Q: The target is 1,3-propanediol dehydrogenase from a bioreactor metagenome: MPVSYQQKTAESREKVHNYQCLAGIAFDNVGLGMAHGISHAIGGMFDLGHGLANAIALPYVLEYNAQDHLVKEKLDRLARSINQPDFCVAIKNLNRALNIPTSFKDAGISKQLFEDNFKLLVENSLKGSTRVNPVKASEQDMANLLNSIFHGKEF

The starting design is a 63-residue minibinder: SDEELYEEIFRKLEERAKSKGISSLELVEFFFFLAEIYVEDVSNPSQLLDVALKIVDVLVPAQ

Modelled complex:
Amino acid sequence: MPVSYQQKTAESREKVHNYQCLAGIAFDNVGLGMAHGISHAIGGMFDLGHGLANAIALPYVLEYNAQDHLVKEKLDRLARSINQPDFCVAIKNLNRALNIPTSFKDAGISKQLFEDNFKLLVENSLKGSTRVNPVKASEQDMANLLNSIFHGKEF
Amino acid sequence: SDEELYEEIFRKLEERAKSKGISSLELVEFFFFLAEIYVEDVSNPSQLLDVALKIVDVLVPAQ
Repeated sequence: MPVSYQQKTAESREKVHNYQCLAGIAFDNVGLGMAHGISHAIGGMFDLGHGLANAIALPYVLEYNAQDHLVKEKLDRLARSINQPDFCVAIKNLNRALNIPTSFKDAGISKQLFEDNFKLLVENSLKGSTRVNPVKASEQDMANLLNSIFHGKEF
Repeated sequence: SDEELYEEIFRKLEERAKSKGISSLELVEFFFFLAEIYVEDVSNPSQLLDVALKIVDVLVPAQ
């Protein structure tokens, strides 16, 4: 590969990485950490793609975090910045347009496997990136949330 | 090429931001926030472009 071509490709990838970092800083406080934590636990246990698990979990995690007034205010500002009336509804509509299942059950996780692994799933979902979530979650909070995501029930 | 795909992504984001009267920087940041969730490999510009068009059209629709 010519040096100039490789250098141009490296500069474009660096630009992408720089915007990823800026986006991480800008959106740090709305709760992607918990979506990633749940996604990691699900993907490790059920061999479900991390992107798909994240996308399924995201609207439920945002609704959970929106119980905090400061998070709700940030979500409302995000929605306004792109002329959307509600950020959580916008994410649900995006998932529908991308043909993303609304629940882990509809994504193909069996009820039996979910129930057999439920306690470990709760424990693993509370680790890692979930620890930086703006709203603290007890074991019971996470259990309720995981049940909602599995069955497709909104808060 | 990869560079052409990345340039097309940024061009489309800027054009949509202009047409809707929103900040190009904010739309680009918003797009990359969602790309971390919806795209398996953001360093793959074909995957990024494919998802980008849907994300932008759903969330910041043309008139």

Where do they meet?

A: The binder's three helices lie against a mostly helical site. Helix 1 meets target R13, V16 and Y19, helix 2 covers hydrophobic target residues including F27, L32, L58 and F87, and helix 3 rests on target L94 and L98. Every effect comes from comparing modelled complexes, so structures and outcomes alike are computed rather than measured. Each round is judged against the parent, the best design so far.

Q: If E36D were the only difference from the starting binder, would binding remain the same?

A: Yes, it is predicted to stay about the same. In helix 2, E36 only grazes target Q20 and H36. The shorter aspartate keeps the charge and hydrogen-bonds to that histidine, but brings no clear benefit and is not kept.

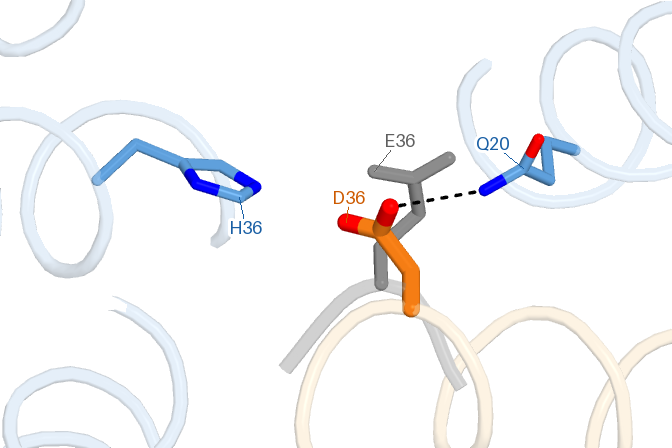
E36D beside target Q20 and H36, with the old side chain gray, the new one orange and target residues blue. Only one of the repeated predictions is pictured each time, with dashes for its possible hydrogen bonds; the text counts only contacts that most of the models share.

Q: If F10L went into the binder, would the complex be more or less stable?

A: About equally stable in the model, so F10 stays. Both side chains reach from helix 1 to target K15 and Y19, which suggests that this contact does not need an aromatic ring.

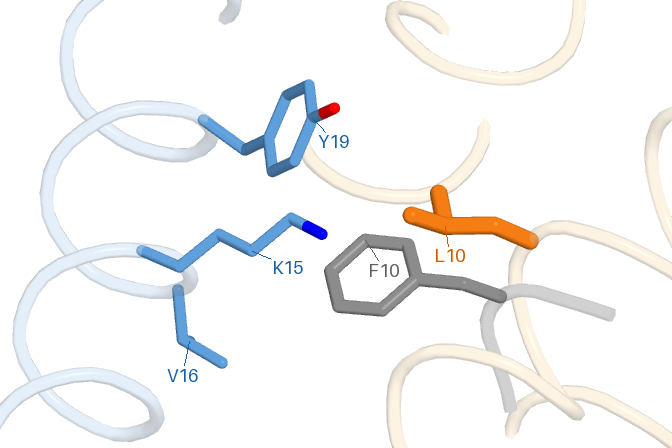
F10L with target K15, V16 and Y19.

Q: Imagine a version that differs from the parent only by L59H. How would its affinity compare?

A: Predicted affinity is far lower, and L59 stays. This helix 3 leucine sits against target A90 and L94, while its backbone hydrogen-bonds to target Q84. The variant cannot be placed reliably, so its contacts are unknown, but a polar ring plausibly suits that hydrophobic patch poorly.

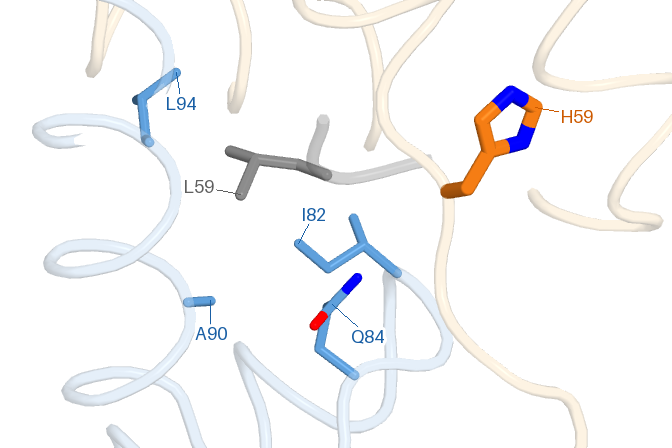
L59H laid onto the parent's pose, near target I82, Q84, A90 and L94.

Q: What would you expect from E3N?

A: Expect roughly unchanged binding. Position 3 in helix 1 trades a contact with target K8 for packing and a hydrogen bond with target S12. The exchange appears even, and the parent stands.

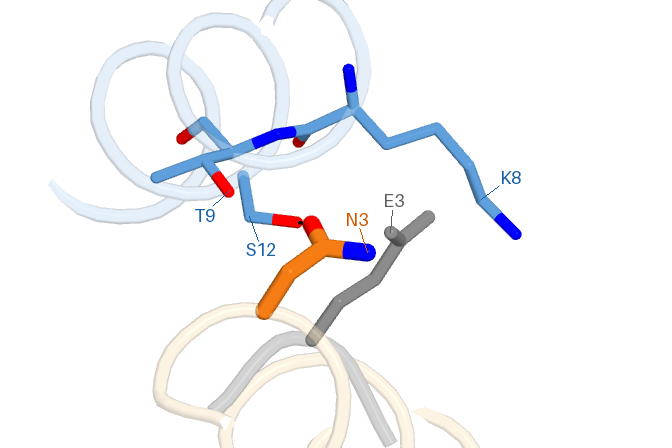
E3N with target K8, T9 and S12.

Q: Would S43W tighten or loosen the grip on the target?

A: Loosen it, the prediction says, so it is dropped. S43 lies in a binder loop and just brushes target R13. The tryptophan variant has no dependable pose. Its bulk may be hard to accommodate, though no contacts establish that.

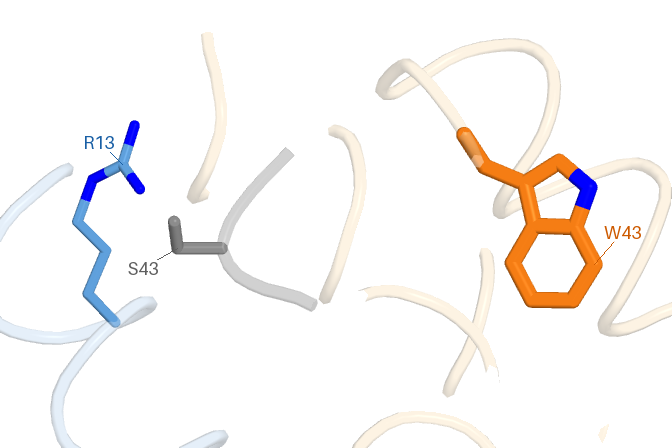
S43W laid onto the parent's pose, near target R13.

Q: With L27V as the only replacement, would binding remain the same?

A: No, predicted binding increases, and this becomes the parent. L27 in helix 2 skims target I82, and valine lightly touches target S81 and I82. The binder shifts, so its E26 forms a salt bridge with target R77, and its F30 and F31 meet target L78 and I82, respectively. Helix 1 gives up contacts, including the salt bridge from D2 to target R13. The smaller side chain may let helix 2 settle more favorably.

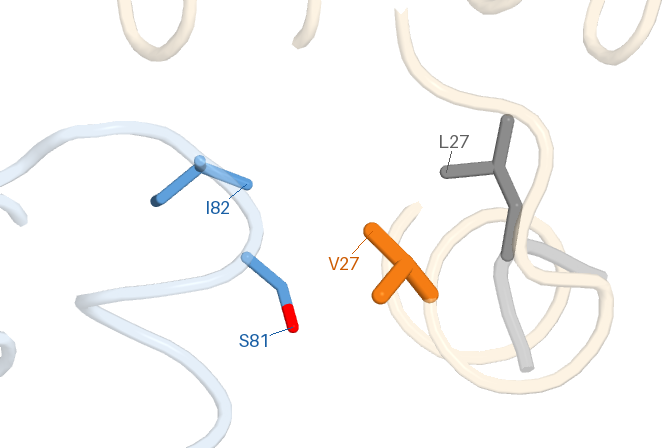
L27V with target S81 and I82.

Q: Would E4D make the complex more or less stable?

A: Its computed stability is about equal, and E4 stays. Neither acid holds a steady contact with the target from this helix 1 position, which probably explains the indifference.

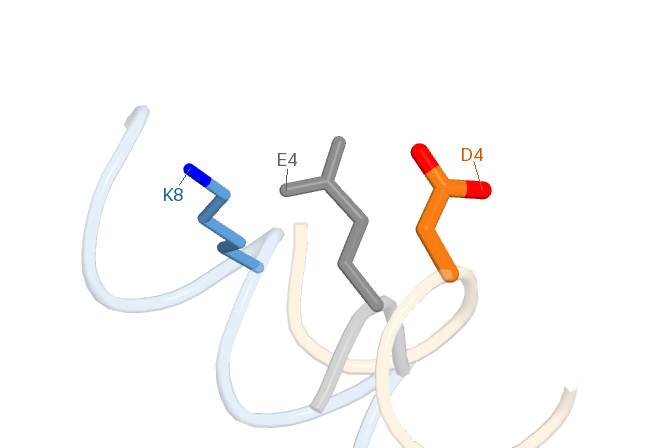
E4D with target K8.

Q: Picture the parent with only F33Q changed. How would its affinity compare?

A: Predicted affinity is higher, and the replacement is carried forward. F33 in helix 2 presses against target A23, F27 and L32, which glutamine only brushes. Elsewhere, binder E3 gains a salt bridge to target R13 and binder E7 a hydrogen bond to target S12, while binder E26 loses its bridge to target R77. Removing the ring may help helix 1 engage, but the local contacts do not explain the gain.

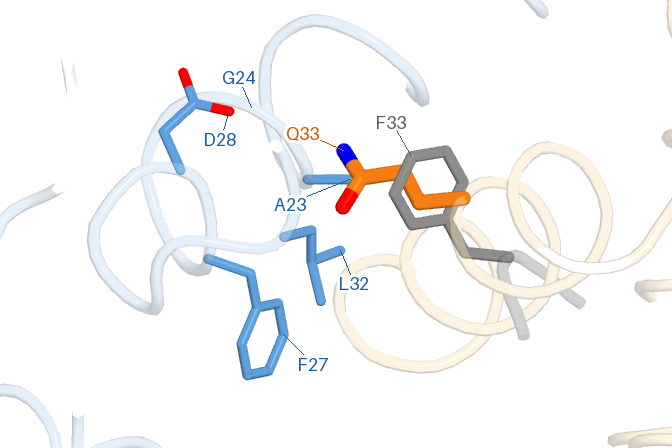
F33Q with target A23, F27 and L32.

Q: What should I expect if D2R is applied?

A: Expect much the same binding, so the parent is unchanged. Near the start of helix 1, neither aspartate nor arginine steadily touches the target, and the charge reversal seems to matter little.

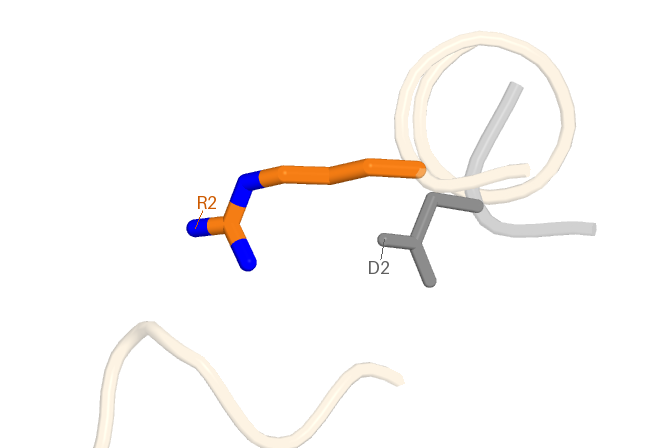
D2R, with no target residue close enough to be drawn.

Q: Would I22Y tighten or loosen the grip?

A: Loosen it greatly in the model, so I22 stays. This loop residue rests on target I82, as does the tyrosine. Binder Q33 and L34 gain contact with target F27, but binder F30 loses target L32 and binder E3 loses its salt bridge. The larger ring may disturb how the rest of the binder sits.

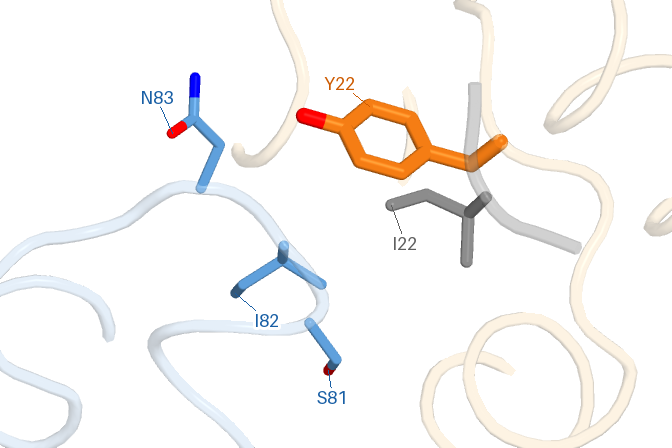
I22Y with target S81, I82 and N83.

Q: If E4D/Y38F/E40K went in together, would binding remain the same?

A: No, predicted binding falls sharply, and none is kept. Y38 in helix 2 nestles among target A55, L58, L94, L98 and I100 and hydrogen-bonds to target N95. Phenylalanine, lacking the hydroxyl, loses target N95 and L58. The binder's loop residue E40 hydrogen-bonds to the backbone of target H50, G51 and L52, whereas lysine finds no steady partner. Binder E4's hydrogen bond to target Y5, present in this parent, also goes, and the pose shifts. E4D was harmless earlier, so the other two are likelier causes, though their shares are unknown.

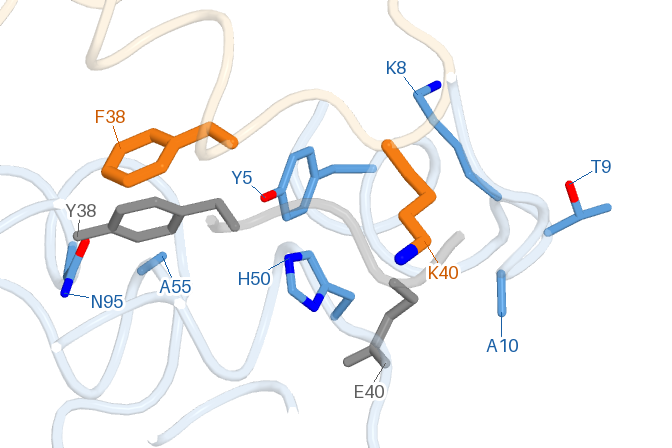
Y38F and E40K, with target residues including H50, A55 and N95.

Q: With E40L alone, would the complex be more or less stable?

A: Much less stable, as modelled, so E40 stays. Leucine still touches target G51, but its side chain cannot accept hydrogen bonds from the target backbone. Binder I37 also loses its backbone bond to target N54. Carboxylates pair well with backbone NH groups, and this single replacement suggests that the glutamate anchors the loop.

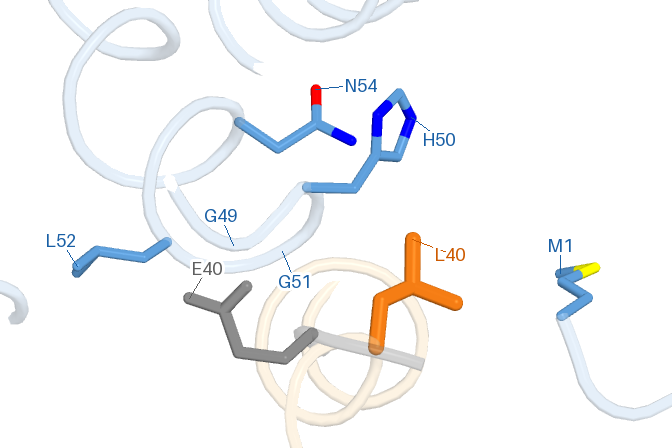
E40L with target G49, H50, G51, L52 and N54.

Q: Imagine the parent carrying E4I/Q33T/Y38W. How would its affinity compare?

A: Computed affinity is far lower, and the set is discarded. Binder I4 lacks the bond to target Y5, binder T33 leans on target F27, and the pose shifts. Tryptophan keeps much of the tyrosine's hydrophobic contact but loses target L58 and the hydrogen bond to target N95. That loss is a plausible cause, although this round does not isolate it.

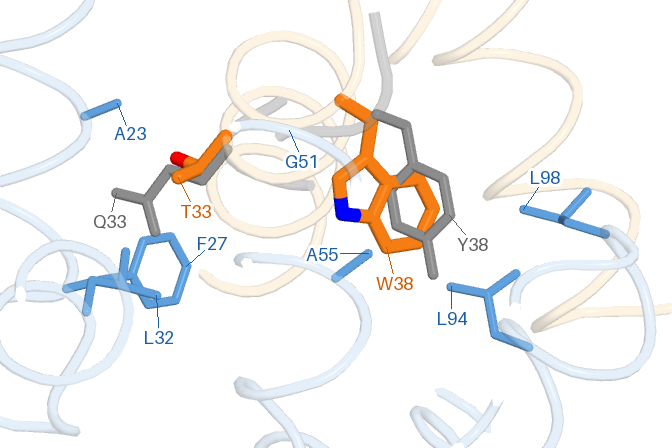
Y38W and Q33T, with the parent laid onto the new pose, near target F27, L32, A55, L94 and L98.

Q: What would you expect from D2R/I9V/I37M?

A: Expect stronger binding, probably, and all three pass into the new parent. Binder positions 2 and 9 in helix 1 have no steady target contact before or after. In helix 2, methionine keeps isoleucine's contacts with target L32, H36 and N54, including the backbone hydrogen bond, and also reaches target L58. Binder F32 gains contact with target Y19, while binder E3 loses its salt bridge. A longer, flexible side chain may fill the site better. D2R alone changed little, but the effects of I9V and I37M cannot be separated.

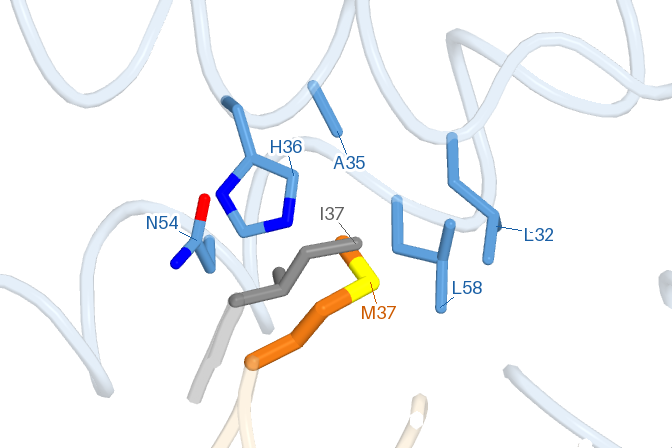
I37M with target L32, H36, N54 and L58.

Q: Would E3L/I22L/Y38H tighten or loosen the grip?

A: Loosen it greatly, by prediction, so the parent stands. Binder L3 touches target S12 as well as V16, while binder L22 loses target I82 and only skims S81. Histidine at binder position 38 keeps the hydrogen bond to target N95, but of the hydrophobic pocket it retains only A55. This hints that the bond alone is insufficient, though the other replacements may share the blame.

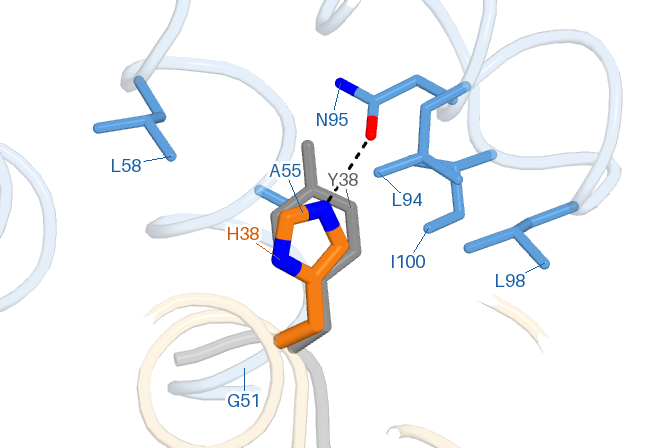
Y38H with target A55, L58, L94, N95, L98 and I100.

Q: If E7A were the only difference, would binding remain the same?

A: Yes, modelled binding is about the same, and E7 stays. In this parent the helix 1 glutamate has no lasting target contact, and alanine makes none either.

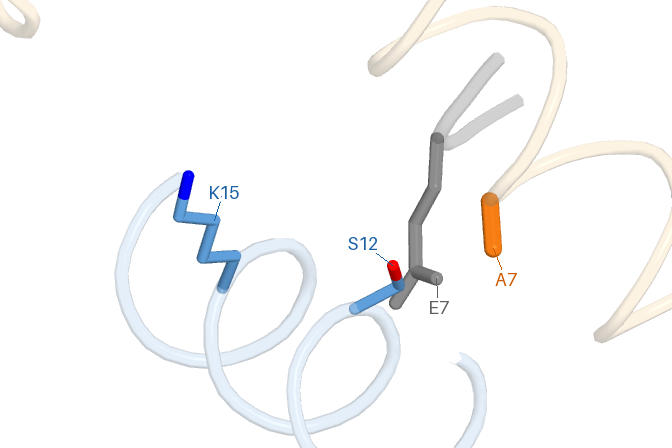
E7A with target S12 and K15.

Q: If L34I went in, would the complex be more or less stable?

A: About equally stable by prediction, so it is not adopted. L34 in helix 2 lies against target I91. Isoleucine makes lighter contact spread over target L58, F87, I91 and L94, apparently a fair exchange between similar hydrophobic side chains.

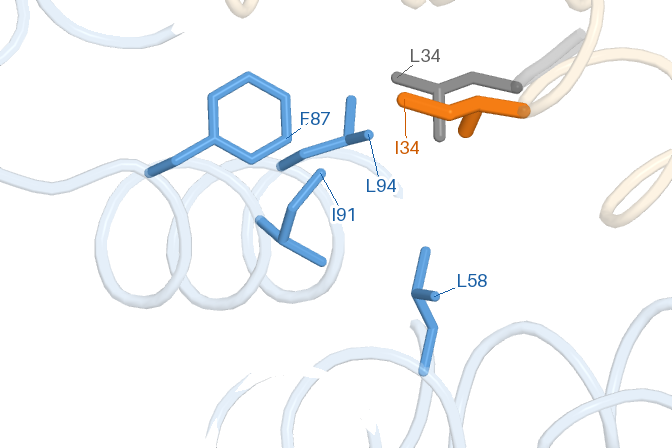
L34I with target L58, F87, I91 and L94.

Q: Which design comes out best overall?

A: The one carrying D2R/I9V/L27V/F33Q/I37M, which has a confidently modelled interface and is predicted to bind far better than the start: SREELYEEVFRKLEERAKSKGISSLEVVEFFFQLAEMYVEDVSNPSQLLDVALKIVDVLVPAQ

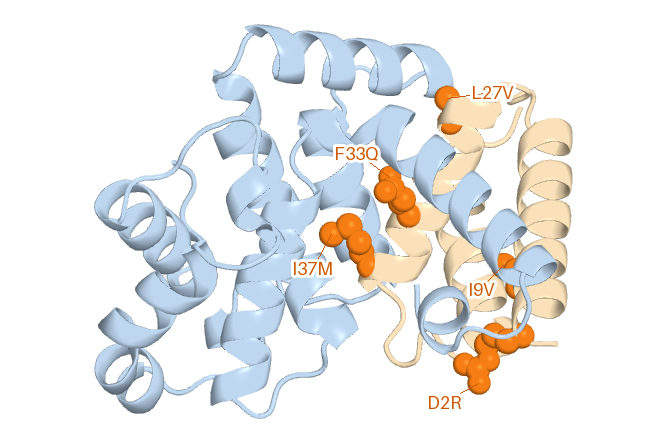
The final complex, with the target pale blue, the binder pale orange and side chains that differ from the start as orange spheres.

Q: What does this target want from a binder?

A: The predictions favor a hydrophobic face on helix 2, secured by well-placed hydrogen bonds. Binder Y38 combines packing around target L58, L94 and L98 with a bond to target N95, and binder E40 offers a carboxylate to the target backbone from H50 to L52. Binder F30 covers target F27, L32, L78 and F87, and binder M37 reaches target L58, though neither is tested alone. Aliphatic side chains are favored at binder I22, against target I82, and binder L59, against target A90 and L94. More bulk is not always preferred, since valine beats leucine at binder position 27 and glutamine beats phenylalanine at 33.

On the binder, the predictions argue against tyrosine at 22, leucine at 40, tryptophan at 43 and histidine at 59. Every set that replaces Y38 also fares far worse, although other replacements always accompany that change. The single replacements tried in helix 1 make little predicted difference, so it appears to offer the most freedom.